Mutations in an antibody Fv modelled against an SCP2 domain-containing protein

Target, an SCP2 domain-containing protein from Actinomycetota: MNDTRTIQFRVVMAKNDERVDGPDDADTVATIAKADAAMDPTVAFMRGKLKITGPTGPLFDALSSGRAAEVIARLLAG

Starting Fv: VH: EVQLVESGGGLVQPGGSLRLSCAASGFTSSNPYIHWVRQAPGKGLEWVGALIPDGFELYNSNLKSRFTISRDTSKNTVYLQMNSLRAEDTAVYYCARGSDNPEDLPFQYWGQGTLVTVSS VL: DIQMTQSPSSLSASVGDRVTITCRASESISIYLSWYQQKPGKAPKLLIYNADNLQSGVPSRFSGSGSGTDFTLTISSLQPEDFATYYCKQDESYEQTFGQGTKVEIK

Modelled complex:
């Protein structure tokens, strides 16, 4: 992995209730609603449910390594 | 209208390599997700893999060590590079795509297929 | 990966018959199942997406139902042009998988 860029994940549990992993100044921020958070994250991204700001590279690295699935599942569980 | 045309099939010996092409015409970049699906003679359909924009590659877990999907950014063409070919890779290879909405995963568009025969 | 099992593997029916084909997933796929028709020598054609949505241009005698693990494709009145093999595909995982197919023969 050659990408030094950072990523933050957010699971939106309710209005004004987000669970967050990663730095607040991350290059990429990936956000998913609670209702979609059990979905395969790659599929969620393809279906527009996992939304990002910033470059796609950090997200794709996290998807391919399994880290995105692990982080989102942890955030969903609490 | 989007048209998908596969090419590059043919006869190849076991252990050999072959590169298939999927040319998209009528493509507007609204759905760039191109999938490869294969069908051995008399058998069912098997998803091979997909290329997602910015070079994110997805593969059937049984094939990922031998197959690579790539794209020529200067063309509307996606490639399937197949290495270390075996007799069981003999199949018609299709490229396929969802609707013009990139969120749609069901395959609305299919090419005509290109036959790969792996035989001595 | 998610295994898709179709039933039956083949069937024969008369014109006008009601035909049902089932597809079972090894784990829940919610509604993310599509059905395809394939005639000999041709590429597959999308019939139904997201379990029960009829693709544009597909005759209304085709319908889909189900959610979770059990799904059904129904042809309400079989026509001669419906001779084909039918496949389901799960779209829940990125590694998409097809059922093994159901061959429908017209008597």
């Amino acid at each position: 992995m050659n990408d030094t860029r950072t990523i933050q994940f957010r699971v939106v549990m309710a209005k004004n209730d987000e669970r967050v992993d990663g730095p607040d100044d991350a290059d990429t921020v990936a956000t998913i609603a609670k209702a979609d958070a059990a979905m395969d994250p790659t599929v969620a991204f393809m279906r527009g449910k996992l939304k990002i700001t910033g470059p796609t590279g950090p997200l794709f690295d996290a998807l391919s390594s399994g880290r995105a699935a692990e982080v989102i599942a942890r955030l969903l569980a609490g | 209208e989007v048209q998908l045309v596969e090419s590059g099939g043919g006869l190849v010996q076991p252990g050999g390599s072959l590169r298939l092409s999927c040319a998209a015409s009528g493509f507007t970049s609204s759905n760039p997700y191109i999938h490869w699906v294969r069908q051995a003679p008399g058998k069912g359909l098997e998803w091979v893999g997909a290329l997602i924009p910015d070079g994110f590659e997805l593969y059937n877990s049984n094939l990922k060590s031998r197959f690579t999907i790539s794209r020529d950014t200067s063309k509307n063409t996606v490639y399937l590079q197949m290495n270390s070919l075996r007799a069981e890779d003999t199949a018609v290879y299709y490229c396929a795509r969802g609707s013009d909405n990139p969120e749609d995963l069901p395959f609305q568009y299919w090419g005509q297929g290109t036959l790969v025969t792996v035989s001595s | 990966d998610i295994q898709m099992t179709q039933s039956p593997s083949s069937l024969s029916a008369s014109v006008g018959d009601r035909v049902t084909i089932t597809c079972r997933a090894s784990e829940s796929i919610s509604i993310y199942l599509s059905w395809y028709q394939q005639k000999p020598g041709k590429a597959p054609k999308l019939l139904i997406y997201n379990a029960d949505n009829l693709q544009s241009g597909v005759p209304s005698r085709f319908s889909g139902s189900g959610s979770g693990t059990d799904f059904t494709l129904t042809i309400s009145s079989l026509q001669p042009e419906d001779f084909a093999t039918y496949y389901c595909k799960q779209d829940e995982s990125y590694e998409q998988t097809f059922g093994q197919g159901t061959k429908v023969e017209i008597k």

The site is largely helical. It comprises hydrophobic Val43, Phe45, Met46, Phe60 and Leu63, polar Thr42 and Thr56, and basic Arg47, along with Ile52 on a strand and Asp40 and Lys49 in loops. Antibody residues are marked VH or VL and numbered sequentially along each chain; unmarked residues belong to the target. Nothing was measured in the laboratory: all structures are predicted and all outcomes computed. Each variant is made from, and compared with, the best design so far, called the template.

The first variant is VH F56V + VL Y32L. VH Phe56 (CDR-H2) lies against Phe60 and Leu63, and VL Tyr32 (CDR-L1) against Arg47. It scores below the template and has no reliable binding pose. Shrinking two aromatic residues may remove too much contact surface, though their effects cannot be separated.

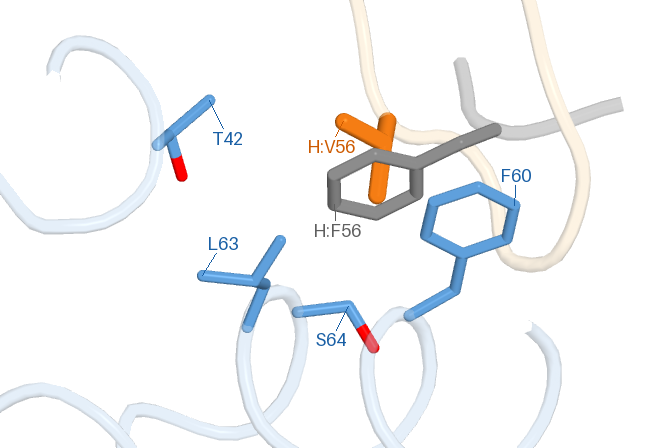
VH F56V with Thr42, Phe60, Leu63 and Ser64, the old side chain in gray, the new in orange and target residues in blue. Throughout, dashed lines are the polar contacts of just the one model drawn; the description keeps to bonds found in a majority of the models.

In VH Y33N + VL D91E, the original VH Tyr33 (CDR-H1) rests on Met46, and VL Asp91 (CDR-L3) makes a backbone hydrogen bond with Arg47. The pair scores above the template and replaces it. VH Asn33 hydrogen-bonds to the Met46 backbone, while VL Glu91 retains the Arg47 bond. Elsewhere, VH Glu103 gains a salt bridge with Lys49, and VH Asp54 loses a hydrogen bond to Thr56. The new polar contacts may explain the gain, but neither mutation can be credited alone.

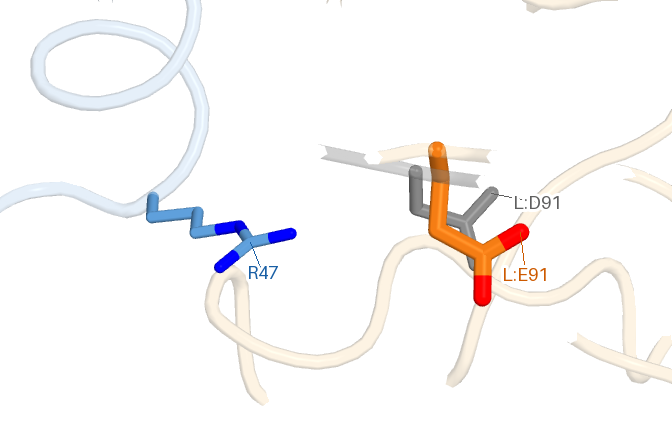
VL D91E beside Arg47.

VL Q96D alters a CDR-L3 glutamine that only grazes Met46. This variant scores far below the template, and the complex cannot be modelled with confidence. A negative charge may be costly so near a hydrophobic side chain.

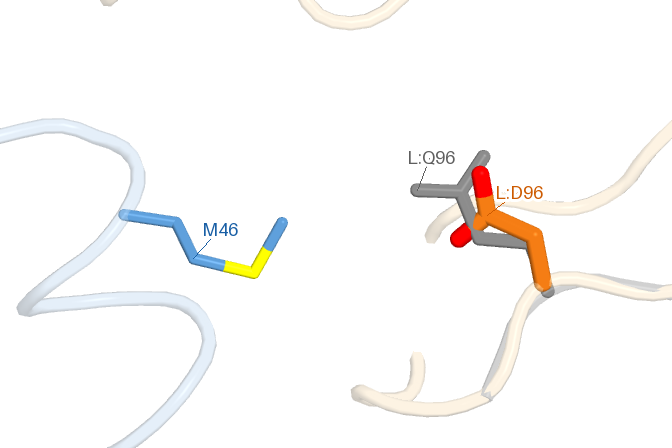
VL Q96D near Met46, overlaid on the template's pose.

VH D54L replaces a CDR-H2 aspartate that touches Thr56 and Phe60. Scoring above the template, it is carried forward. VH Leu54 contacts Thr56, and both VH Pro53 and VH Phe56 now reach Phe45, although the bond between VL Glu91 and Arg47 disappears. Removing a charge that no longer had a hydrogen-bond partner on the target probably lets the loop settle against the hydrophobic surface.

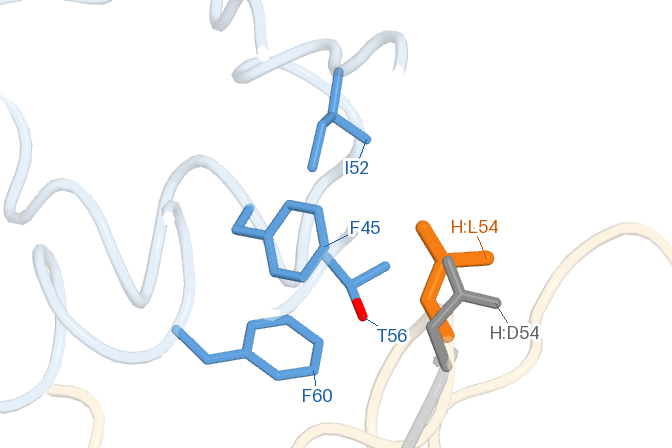
VH D54L with Phe45, Ile52, Thr56 and Phe60.

VH P102Y changes a CDR-H3 proline in light contact with Met46 and Arg47. The result scores well below the template. The tyrosine merely brushes those residues and Gly48. VH Leu58 gains contact with Met46 and VL Glu91 recovers its bond, but the VH Asn33 hydrogen bond is lost, as is the packing of VH Pro53 with Phe45 and of VH Glu103 with Lys49. The proline may matter chiefly for loop shape.

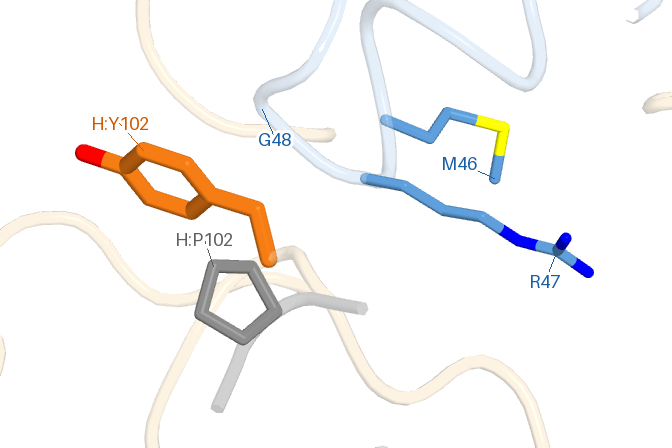
VH P102Y with Met46, Arg47 and Gly48.

VH L54F + F56L swaps two CDR-H2 side chains, the leucine touching Thr56 and the phenylalanine touching Phe45, Phe60 and Leu63. The swap scores below the template. VH Phe54 meets Phe45 and Thr56, and VH Leu56 meets Phe45 and Phe60. VH Leu58 again reaches Met46 and the VL Glu91 bond returns, but VH Ile52 and VH Pro53 leave Phe45, and VH Asn33 loses its hydrogen bond. The new ring may displace its neighbours from Phe45.

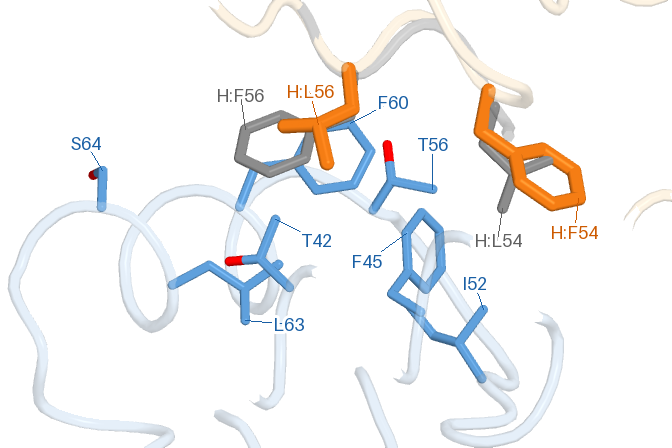
VH L54F + F56L with target residues including Phe45, Thr56, Phe60 and Leu63.

Next is VH I52F + E103I. VH Ile52 (CDR-H2) sits on Phe45 and Met46, and VH Glu103 (CDR-H3) forms the salt bridge with Lys49. The variant scores far below the template, with no dependable pose. Crowding by the larger ring, loss of the charge pair, or both could be responsible.

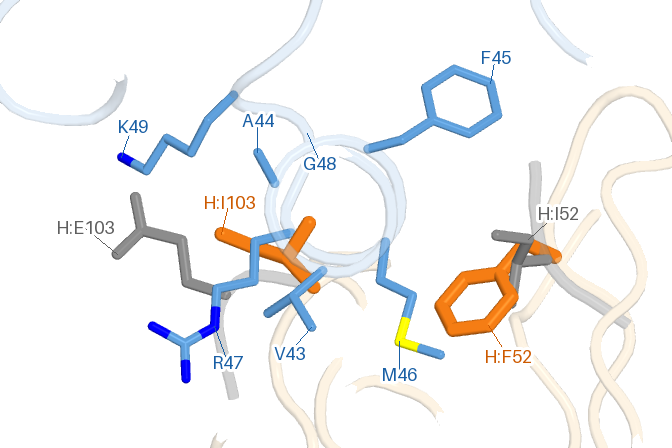
VH I52F + E103I overlaid on the template's pose, with target residues Val43 to Lys49.

VH P102V + VL Y94R changes the proline near Met46 and Arg47 together with a CDR-L3 tyrosine that contacts Thr42. It scores much below the template. VL Arg94 forms a salt bridge with Asp40 and a hydrogen bond to Thr42, whereas VH Val102 makes no lasting contact. CDR-H2 rearranges: VH Leu54 gains Phe45 and Leu59, while VH Ile52 and VH Phe56 lose Phe45, the latter gaining Thr42. VH Glu103 also stops packing against Lys49. Loss of the proline is again a plausible cause, though the arginine may contribute.

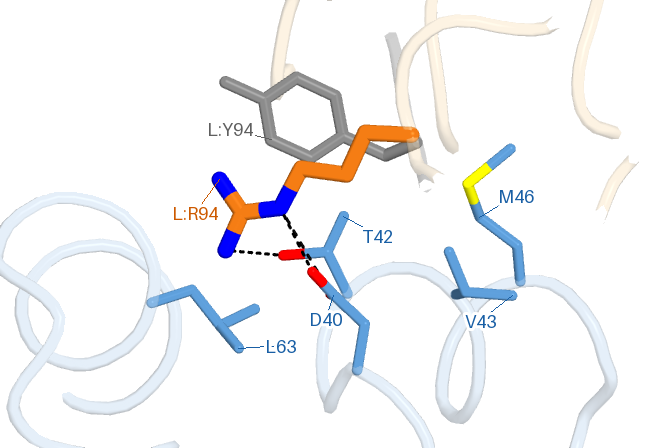
VL Y94R with Asp40, Thr42, Val43, Met46 and Leu63.

In VH P32Y + VL Y94P, the CDR-H1 proline has no consistent target contact, and the CDR-L3 tyrosine touches Thr42. This combination scores above the template and is adopted. VL Pro94 nestles against Asp40, Thr42 and Val43, while VH Tyr32 remains out of steady contact. VH Leu58 gains Met46, VH Glu103 shifts its packing from Lys49 to Arg47, and VH Pro53 draws back from Phase45's neighbourhood to leave only a slight contact. A compact ring may fit the start of this helix better, but an indirect effect of VH Tyr32 remains possible.

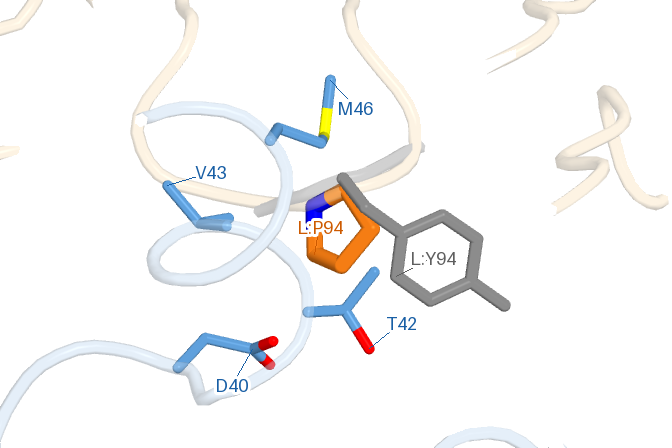
VL Y94P with Asp40, Thr42, Val43 and Met46.

VH F56Y adds a hydroxyl to the ring lying on Phe45, Phe60 and Leu63. It scores about level with the template, which is retained. The tyrosine keeps those contacts, adds Thr42 and hydrogen-bonds to the Ser64 backbone. The bond may only repay the cost of drawing the hydroxyl out of water.

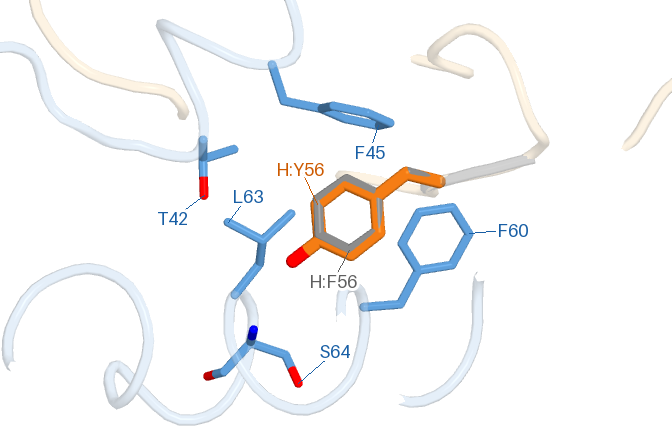
VH F56Y with Thr42, Phe45, Phe60, Leu63 and Ser64.

VH I52V + L105N modifies the isoleucine on Phe45 and Met46 and a CDR-H3 leucine on Met46 and Arg47. The pair scores far below the template and yields no trustworthy pose. Both mutations remove hydrophobic surface around Met46, which probably weakens the centre of the predicted interface.

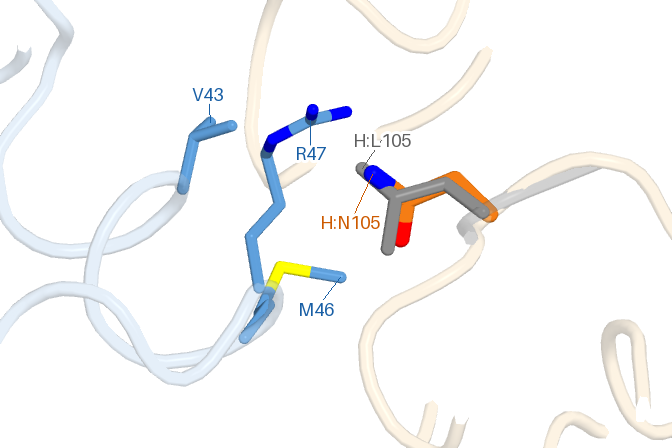
VH L105N with Val43, Met46 and Arg47, overlaid on the template's pose.

VH F56L is now made alone, replacing the ring that contacts Phe45, Phe60 and Leu63. It scores above the template and takes its place. The leucine keeps Phe45 and Phe60 but gives up Leu63, so the contacts do not explain the gain; a more flexible side chain may simply fit better. This points to VH L54F as the liability in the earlier swap, although the template has since changed.

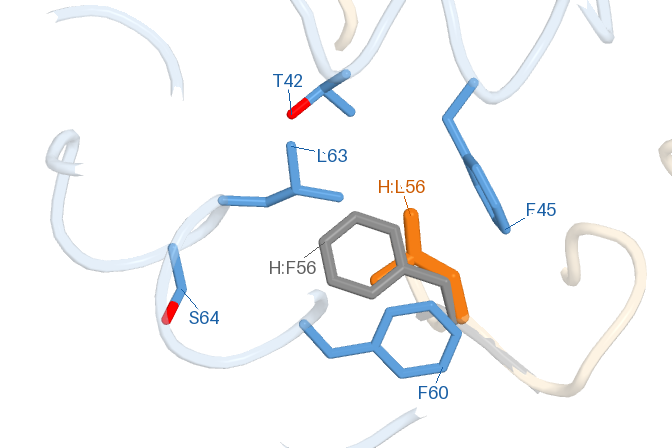
VH F56L with Thr42, Phe45, Phe60, Leu63 and Ser64.

VH L56H substitutes histidine for that leucine on Phe45 and Phe60. It scores well below the template, and its placement on the target is uncertain. These phenylalanines probably tolerate a polar imidazole less well than the mostly nonpolar ring of tyrosine.

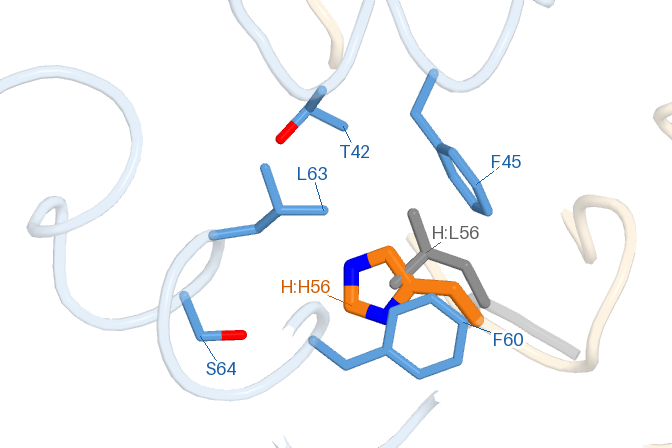
VH L56H with Thr42, Phe45, Phe60, Leu63 and Ser64.

VL Y32S removes the CDR-L1 ring that leans on Arg47. The variant scores roughly the same as the template and is not adopted. The serine makes no persistent contact, suggesting that the tyrosine contributes little. By inference, VH F56V is the likelier cause of the first variant's decline.

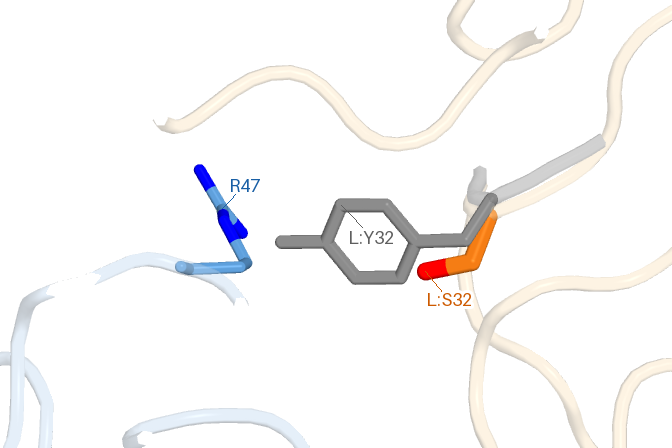
VL Y32S beside Arg47.

VH P53L replaces a CDR-H2 proline that only skims Phe45. It scores far below the template. The leucine makes only faint contact with Phe45 and Phe60, so the drop may instead reflect a loss of loop rigidity.

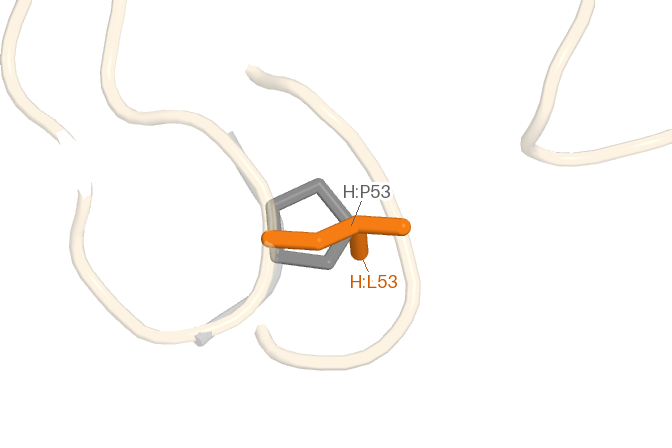
VH P53L, with no target residue near enough to be drawn.

The best design carries VH P32Y + Y33N + D54L + F56L and VL D91E + Y94P. It scores far above the starting Fv, and its interface is predicted with confidence.

Final Fv: VH: EVQLVESGGGLVQPGGSLRLSCAASGFTSSNYNIHWVRQAPGKGLEWVGALIPLGLELYNSNLKSRFTISRDTSKNTVYLQMNSLRAEDTAVYYCARGSDNPEDLPFQYWGQGTLVTVSS VL: DIQMTQSPSSLSASVGDRVTITCRASESISIYLSWYQQKPGKAPKLLIYNADNLQSGVPSRFSGSGSGTDFTLTISSLQPEDFATYYCKQEESPEQTFGQGTKVEIK

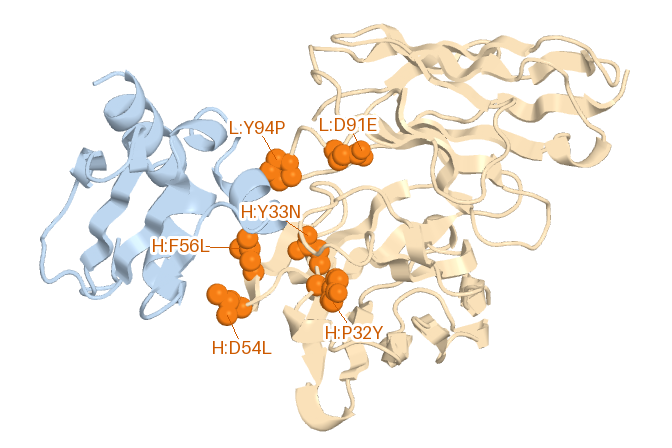
The final complex, with the target in pale blue, the Fv in pale orange and side chains that differ from the start as orange spheres.

Overall, the predictions favor aliphatic side chains over the target's hydrophobic surface: VH Ile52, Leu58 and Leu105 around Met46, VH Leu54 against Phase45 and Thr56, and VH Leu56 against Phe45 and Phe60. Around this core, the preferred design has VH Asn33 bonded to the Met46 backbone, acidic VH Glu103 paired with Lys49, and compact VL Pro94 beside Asp40, Thr42 and Val43. The ring of VL Tyr32 appears dispensable. The predictions disfavor aspartate at VH position 54 or VL position 96, histidine at VH position 56, and replacement of VH Pro53 or VH Pro102. Paired mutations also caution against phenylalanine at VH positions 52 and 54, valine at VH position 56, thinning the cover over Met46, and removing the charge that faces Lys49.